# Fitting a Minibinder to a Group-Specific Protein from Bacillus

How do you hold on to a surface that is both greasy and charged? Our target, a group-specific protein from Bacillus, presents helices where leucine, methionine and aromatic rings lie close to carboxylates and lysines. A binder has to cover the nonpolar parts without leaving the polar groups cut off from water and short of a partner.

Here is the target sequence: MMVDEDLRCEKCEHFFTYKEIEECKTIYCEKLGILVCEDCDKQMKMNDIEKKEQPIMKKFDNLATTLVSKFHGNKVEEVVLENQNMNELELVSLVSEIVQKEMEETLLSVGEGYASEIMIDSFKDIDYRALIAYYKES

And here is our starting design, a three-helix minibinder of 65 residues: SSYKAIKESLEKRLKKLLIEMKKQGVKNPAEKAKENLKEEKEKYKSSPMLEFVIEILLFIIEKLQ

Folding the sequences together gives this model.
């Protein structure tokens, strides 16, 4: 297998074959100024997502509650802060209605899909009291 | 990390799905799930939550293969 001794993935030190170069499988990472292979490019993109989401995602023990906080948290926070004097049972009901509306919009666009099935099953476990407590104390 | 916890929870749920597919006679559950998830990703691009979940599920499947 012929390789170019001057072209390698600067992350994992894989020397590129001439076939890989011809097929444009050498990827230039502009942020770091390095040349990487496809596998390293994919891993770096997943690590970037992981770094951006860490502080938010550690707050709850529950997958569904964490995802609601991540993707609809600004709306939940707004409702909680606007209704600070509302009793807890009423606030839970209001927040649950808002979250269910957001989920309904997603569900209206859903056919049969494995990710949507997993998500729908997990929505039964949303801990609205934990969401409210978090945004009141923040 | 919180991302690690989400990934582990999704991996557990995905493995349960793959086992059920195998029980129902699906010859290559991982490949069928991958195809289904790619189609679902294109169909629901306007849902950031589903896109996030789908990307993680696809990453997990590729590591299993």
């Amino acid at each position: 297998m012929m390789v170019d001794e001057d072209l390698r993935c600067e992350k994992c030190e894989h020397f590129f074959t001439y076939k890989e170069i011809e097929e444009c499988k050498t990827i230039y990472c502009e942020k770091l100024g390095i040349l990487v292979c496809e596998d390293c490019d994919k891993q770096m993109k997943m690590n970037d997502i992981e770094k951006k989401e860490q502080p938010i995602m550690k707050k709850f023990d529950n997958l569904a509650t964490t995802l609601v906080s991540k993707f609809h948290g600004n709306k939940v926070e707004e409702v909680v802060l606007e209704n600070q004097n509302m009793n807890e049972l009423e606030l839970v009901s209001l927040v649950s209605e808002i979250v269910q509306k957001e989920m309904e919009e997603t569900l209206l666009s859903v056919g049969e899909g494995y990710a949507s099935e997993i998500m729908i099953d997990s929505f039964k476990d949303i801990d609205y009291r934990a969401l409210i407590a978090y945004y009141k104390e923040s | 990390s919180s991302y690690k916890a989400i990934k582990e929870s999704l991996e557990k749920r995905l493995k349960k799905l793959l086992i059920e597919m195998k029980k129902q006679g699906v010859k290559n559950p991982a490949e069928k799930a991958k195809e289904n998830l790619k189609e679902e990703k294109e169909k629901y691009k306007s849902s950031p939550m589903l896109e996030f979940v789908i990307e993680i599920l696809l990453f997990i499947i590729e590591k299993l293969q």

Every structure and binding effect we discuss is predicted by computation, and none is measured at the bench. In each trial, a script mutates the parent, meaning the best design so far. Residues belong to the binder unless I assign them to the target.

## Trial 1: L50D, I54L, L57K and F59M

We begin on helix 3. L50, I54 and L57 converge on target A115, with L50 also touching target T106 and S116, and L57 reaching target I118. F59 rests against target M46.

The four mutations are predicted to be severely damaging, and no reliable bound arrangement emerges. Burying two new charges is a plausible cause, though we cannot separate the mutations.

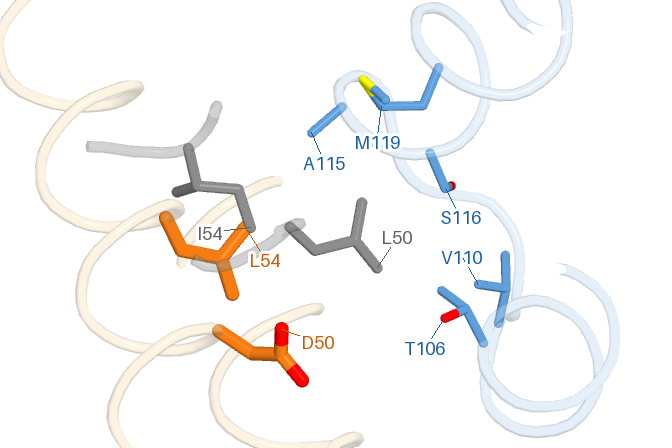
L50D and I54L, overlaid on the parent's pose near target T106, A115 and S116, with old side chains gray, new ones orange and target residues blue. Dashes in these pictures mark polar contacts in a single prediction; the text goes by what most predictions agree on, which may be fewer bonds.

## Trial 2: R13N, M21I, N36D and L37Y

On helix 1, R13 forms a salt bridge with target D121 and lies against target I118 and S122, while M21 touches target Y114. On helix 2, N36 contacts that same tyrosine and hydrogen-bonds to its backbone, and L37 meets target A115.

Predicted affinity is far lower, and the binder cannot be placed with confidence. Asparagine lacks arginine's reach and charge, and a tyrosine at 37 may crowd the interface. Either could contribute.

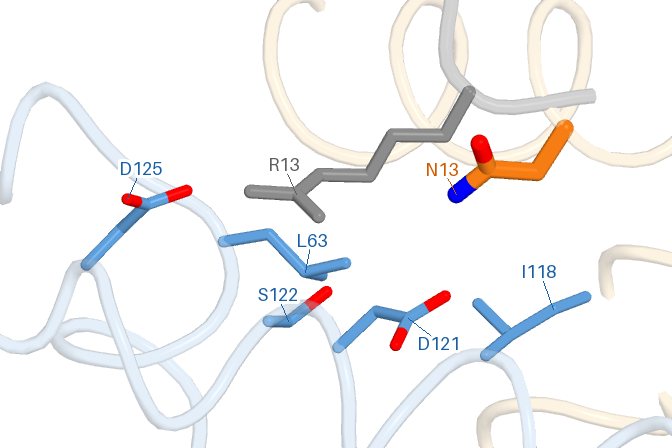
R13N beside target I118, D121, S122 and D125.

## Trial 3: I6K, L37I, E40D and M49P

These mutations span all three helices. I6 touches target M57, L63 and T66, and L37 touches target A115. E40 hydrogen-bonds to the backbone of target Y114, A115 and S116. M49 nestles among target L67, F71, M103 and F123.

The calculation strongly disfavors the set and offers no trustworthy complex. We have several suspects: lysine brings charge to a nonpolar patch, aspartate may fall short of the backbone, and proline cannot fill methionine's space.

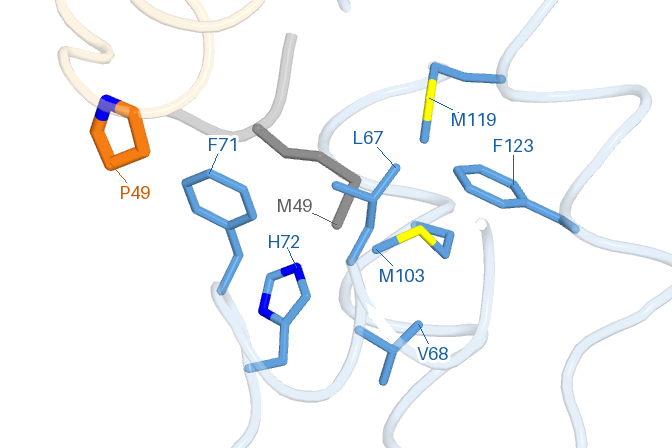
M49P, superimposed on the parent's pose among target L67, F71, M103 and F123.

## Trial 4: S2R

Now a single mutation. S2, at the start of helix 1, touches target M57 and hydrogen-bonds to the backbone of target K58.

Arginine here is expected to reduce affinity. It contacts target T66 and hydrogen-bonds to target S69 instead. Perhaps that is a poor exchange, or perhaps its positive charge sits uneasily near the target's lysines.

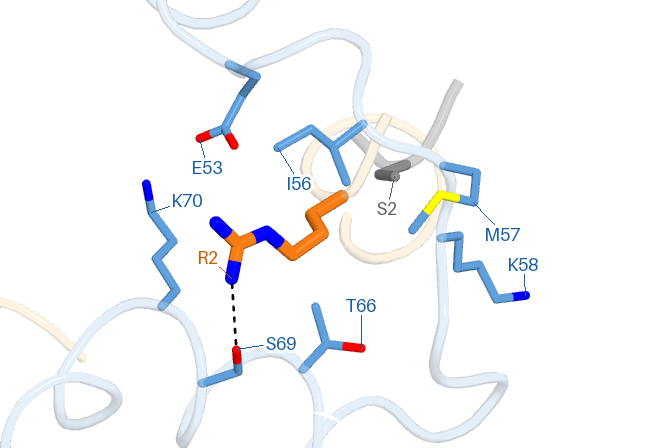
S2R with target M57, K58, T66, S69 and K70.

## Trial 5: S1D and L14G

S1, at the binder's amino terminus, touches target Q54. L14, in helix 1, only grazes target I118.

The pair is predicted to be tolerated, with no gain, so we keep the parent. Neither new residue holds a lasting contact. Elsewhere, K7 gains a salt bridge to target E50 while some packing disappears, including that of A33 on target Y114. These changes may offset each other.

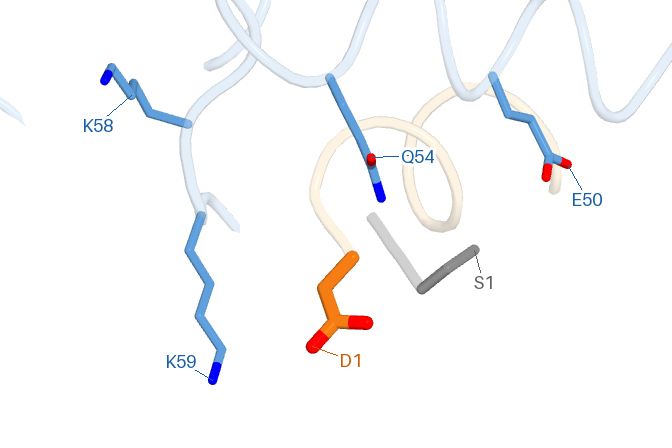
S1D near target E50, Q54 and K58.

## Trial 6: A33V and F59L

A33, in helix 2, sits against target Y114, and F59, in helix 3, against target M46.

Predicted affinity is about the same, and the parent stays. V33 still touches the tyrosine, L59 has no stable partner, and the binder shifts on the surface. The phenylalanine's contact appears dispensable, at least in this combination.

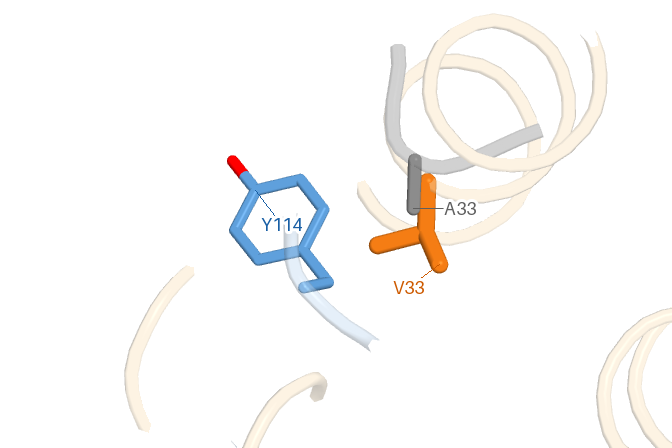
A33V next to target Y114.

## Trial 7: K32Y

K32, also in helix 2, makes only glancing contact with target Y114. What happens with an aromatic ring here?

The calculation is indifferent, and the mutation is not kept. Y32 does lie against the target's tyrosine, while S9 loses contact with target L63. The added contact may be too exposed to be worth much.

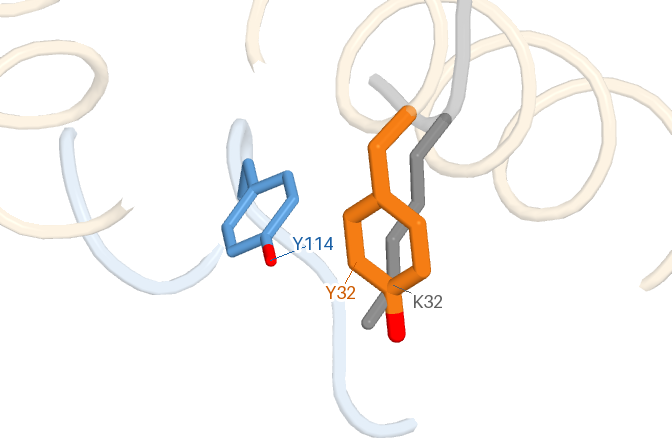
K32Y alongside target Y114.

## Trial 8: S2K, S9F, N36P and M49P

In helix 1, S2 contacts target M57 and K58, and S9 touches target L63. N36 holds target Y114 from helix 2, and M49 reaches from helix 3 into the cluster around target F71.

Together, these mutations are expected to reduce affinity sharply, and no dependable placement is found. Proline has no amide hydrogen and could disrupt helix 2. M49P also appeared in trial 3, which makes it suspicious, but neither trial isolates it.

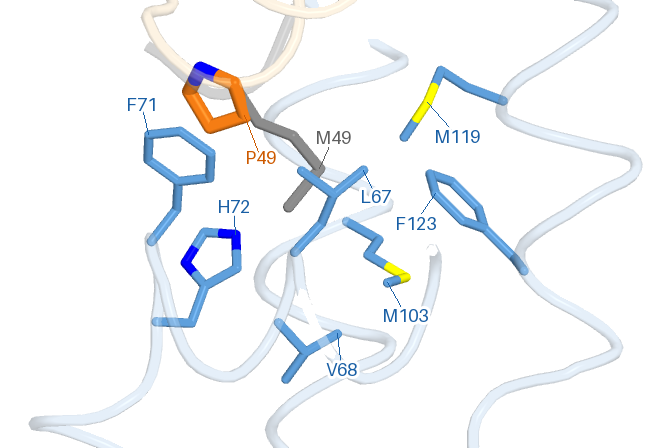
M49P with target L67, F71, M103 and F123.

## Trial 9: L57Y

L57 projects from helix 3 onto target A115 and I118, both nonpolar.

This one mutation is strongly disfavored by the calculation, leaving no credible complex to inspect. My inference is that the space fits leucine closely and cannot accept a longer, rigid ring tipped with a hydroxyl.

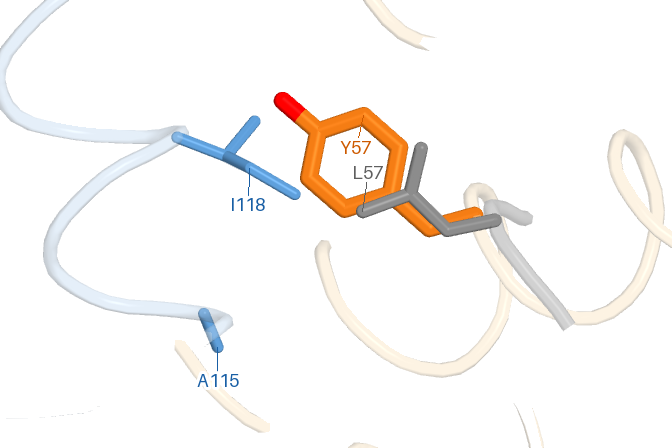
L57Y facing target A115 and I118.

## Trial 10: S47K

S47 lies in the loop before helix 3, just brushing target T106.

Lysine is predicted to be tolerated, without displacing the parent. It rests on target T106 and hydrogen-bonds to the backbone of target E105. The cost of ordering a flexible, well-hydrated side chain may cancel the benefit.

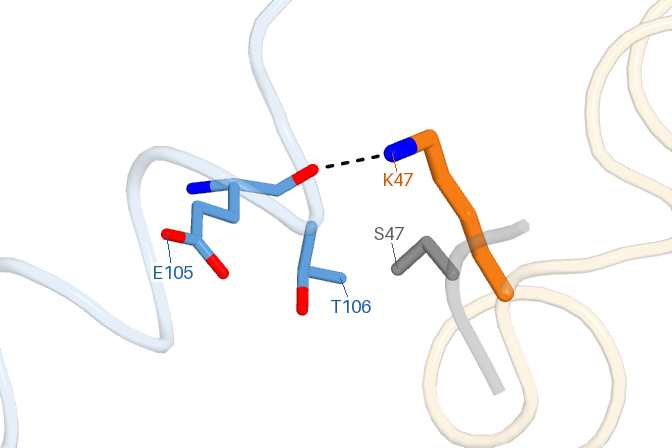
S47K near target E105 and T106.

## Trial 11: F52M

F52, in helix 3, spreads across target I49, M57, L67, K70 and F71.

With methionine, predicted affinity is lower. M52 retains target I49 and F71 and picks up target E53, but lets go of the others. Both side chains are hydrophobic, so the ring's broad, flat shape is probably what matters.

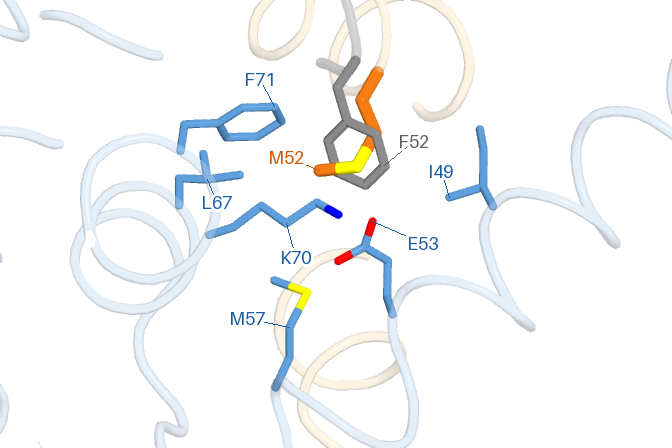
F52M among target I49, E53, M57, L67, K70 and F71.

## Trial 12: S1T

We return to the terminal S1 and its contact with target Q54.

Predicted affinity hardly moves, and the parent stands. T1 finds no persistent partner, much like D1 earlier, which suggests that the original contact contributes little.

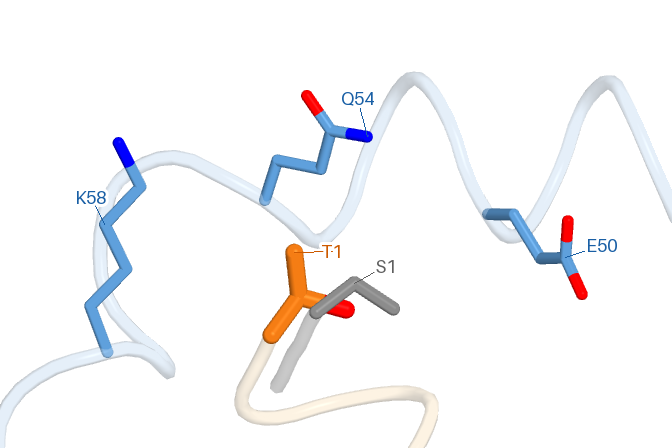
S1T near target E50, Q54 and K58.

## Trial 13: A5V and E20R

A5 and E20 lie toward opposite ends of helix 1. Neither has a steady contact with the target.

The pair is favored by the calculation and becomes the new parent. V5 reaches target D61, and R20 forms a salt bridge with target E117. Elsewhere, V53 gains target L67 and F59 gains target K42. Reversing a negative charge near a carboxylate makes chemical sense, but the valine's extra packing could matter as well.

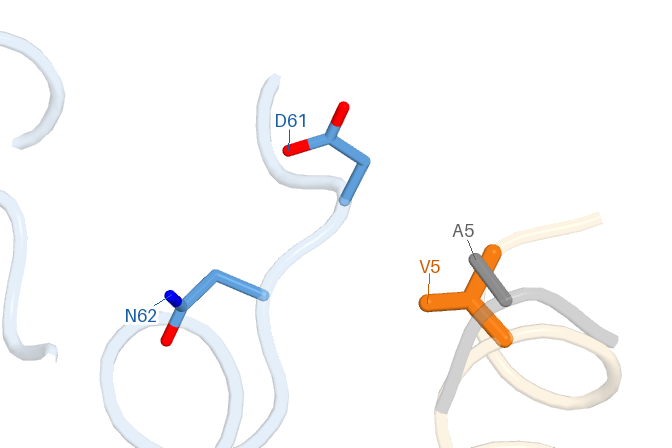
A5V beside target D61 and N62.

## Trial 14: F59R

In this parent, F59 on helix 3 touches target K42, Q43 and M46.

Arginine is predicted to be neutral, and we do not carry it forward. R59 keeps no regular contact, and E62 loses a salt bridge to target K42. As in trial 6, this edge of the interface seems to bear little load.

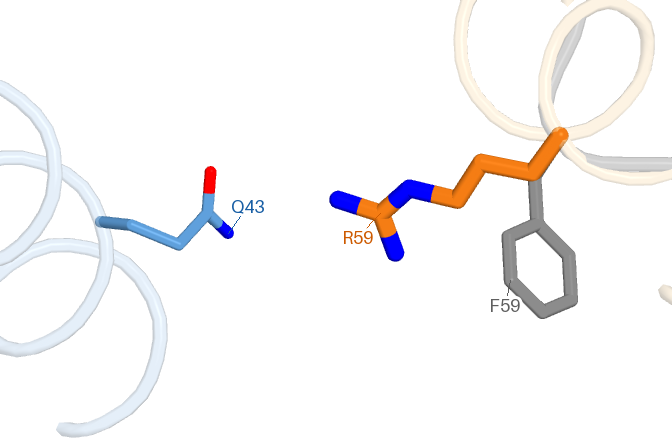
F59R near target Q43, with the parent overlaid on the new pose.

## Trial 15: S9G

S9, within helix 1, now only skims target L63.

Glycine is expected to enhance affinity, and it joins the parent. G9 itself remains at the margin of target L63, while I6 gains target L67 and F59 loses target K42. Removing the side chain might let the helix settle closer. Still, glycine usually destabilizes helices, and the contacts do not fully explain the result.

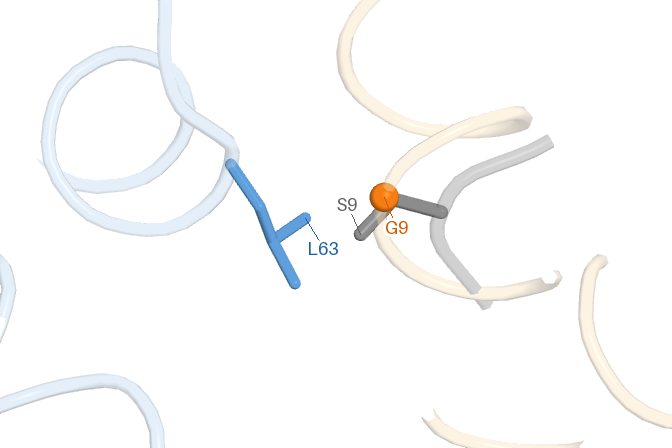
S9G opposite target L63.

## Trial 16: L50M

At this stage, L50 in helix 3 contacts just target A115.

The calculation has no clear preference, so leucine stays. M50 touches target L107, A115 and M119, but the binder shifts and K43 loses its salt bridge to target E112. Wider packing may simply be traded for that charge pair.

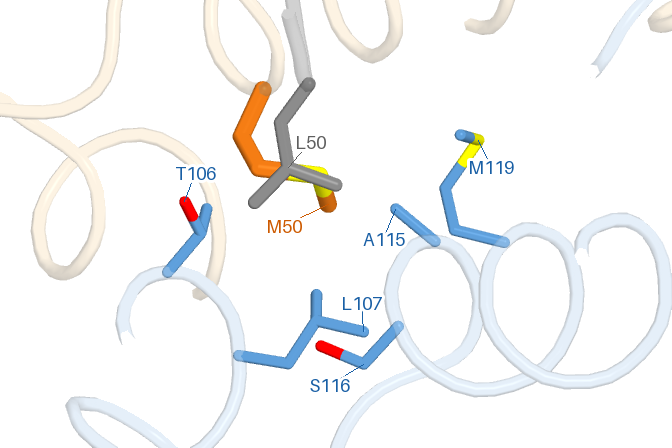
L50M among target T106, L107, A115 and M119.

## Trial 17: S2T, K32L, Y44M and F52Y

S2 now lightly touches target K58 and T66, and K32 grazes target Y114. Y44, in helix 2, hydrogen-bonds to target S109. F52 covers target I49, L67, K70 and F71.

The combination is predicted to be tolerated, and the parent is unchanged. T2 meets target T66, L32 stays marginal, and M44 touches target V110. Y52 retains target L67, K70 and F71, consistent with a ring being useful there, although gains and losses could be masking each other.

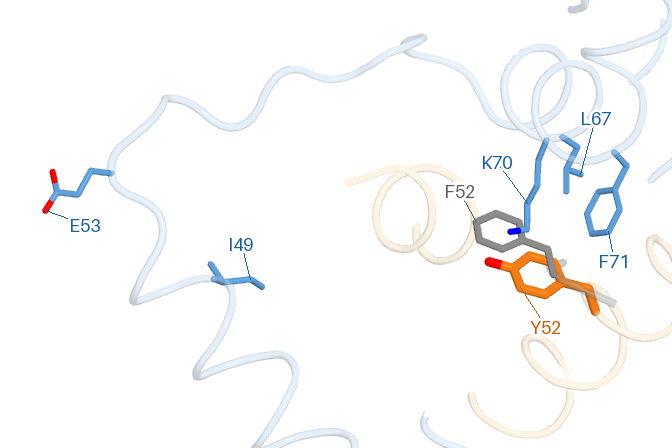
F52Y with target I49, L67, K70 and F71.

## Trial 18: A33K and Y44V

Both positions are on helix 2, where A33 touches target Y114 and Y44 makes its hydrogen bond to target S109.

These mutations are predicted to be damaging. K33 still contacts target Y114 and V44 touches target V110, but R20 loses its salt bridge to target E117 and M21 leaves target Y114. Lysine may disturb its neighbors, or valine may be too small and too poor a helix former. We cannot tell which.

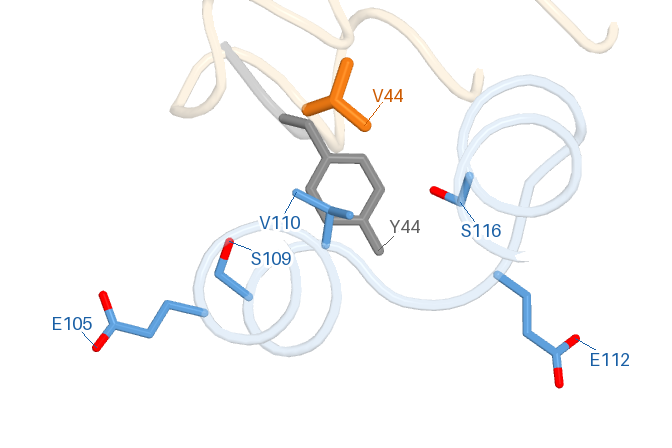
Y44V near target S109, V110 and E112.

## Trial 19: S2E, N36R, Y44W and L50M

S2 sits at the fringe of target K58 and T66. N36 touches target Y114 and bonds to its backbone, Y44 bonds to target S109, and L50 rests on target A115.

This set is predicted to be advantageous, and we keep it. E2 lies against target T66 and forms a salt bridge with target K70. R36 stays on target Y114 without the hydrogen bond. W44 covers target E105, T106 and S109, while M50 spans target T106, A115, S116 and M119.

The new charge pair and the broad indole ring are both plausible contributors. L50M alone was neutral on the same parent, so the gain probably needs at least one of the other mutations.

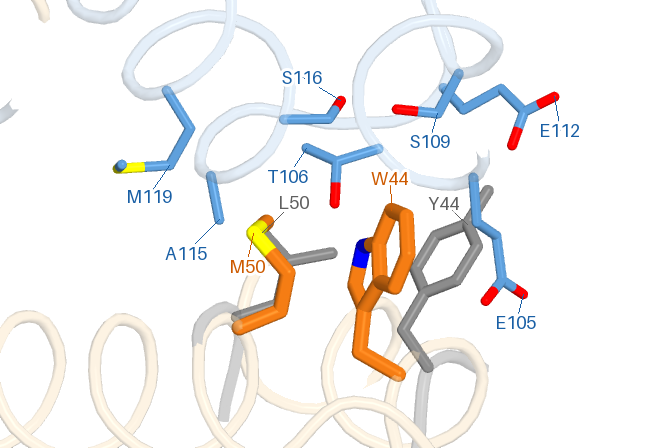
L50M and Y44W with target E105, T106, S109, A115 and M119.

## The design with S2E, A5V, S9G, E20R, N36R, Y44W and L50M

The best design overall combines the mutations of trials 13, 15 and 19. Its predicted affinity is far higher than that of the starting design, and its interface is modelled with confidence.

Here is its sequence: SEYKVIKEGLEKRLKKLLIRMKKQGVKNPAEKAKERLKEEKEKWKSSPMMEFVIEILLFIIEKLQ

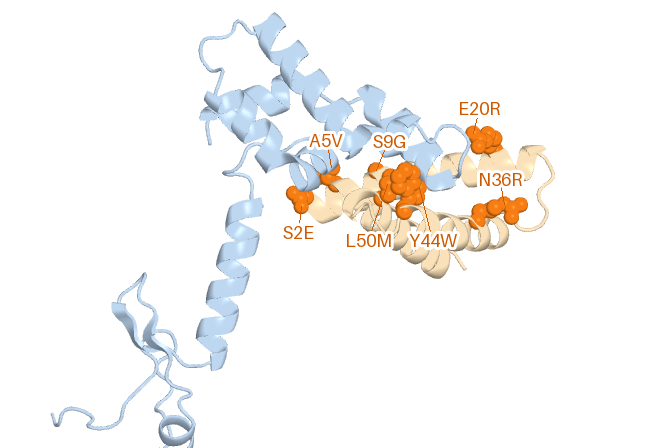
The whole final complex, with the target pale blue, the binder pale orange and side chains that differ from the start as orange spheres.

## What this target wants from a binder

The predictions favor a nonpolar center with carefully matched shapes. On helix 3, that means M49 among target F71, M103 and F123, an aromatic ring at 52 across target L67, K70 and F71, and leucine at 57 against target A115 and I118. Leucine or methionine serves at 50. V53 and I54 complete this face, while I6 and L10 cover target L63 from helix 1.

Around that center, the favored designs have complementary charges: E2 for target K70, R13 for target D121 and D125, and R20 for target E117. They keep E40 bonded to the target backbone from Y114 to S116. The best also has valine at 5, glycine at 9 and tryptophan at 44. Among these surrounding choices, only the glycine is tested alone, so the rest are less certain.

The predictions argue against tyrosine at 57, methionine at 52 and arginine at 2. Grouped mutations also suggest avoiding charges in the nonpolar center, prolines in the contacting helices, and shorter side chains at 13 and 40. Positions 1, 32, 47 and 59 look permissive, and making or losing a contact there does little to predicted affinity.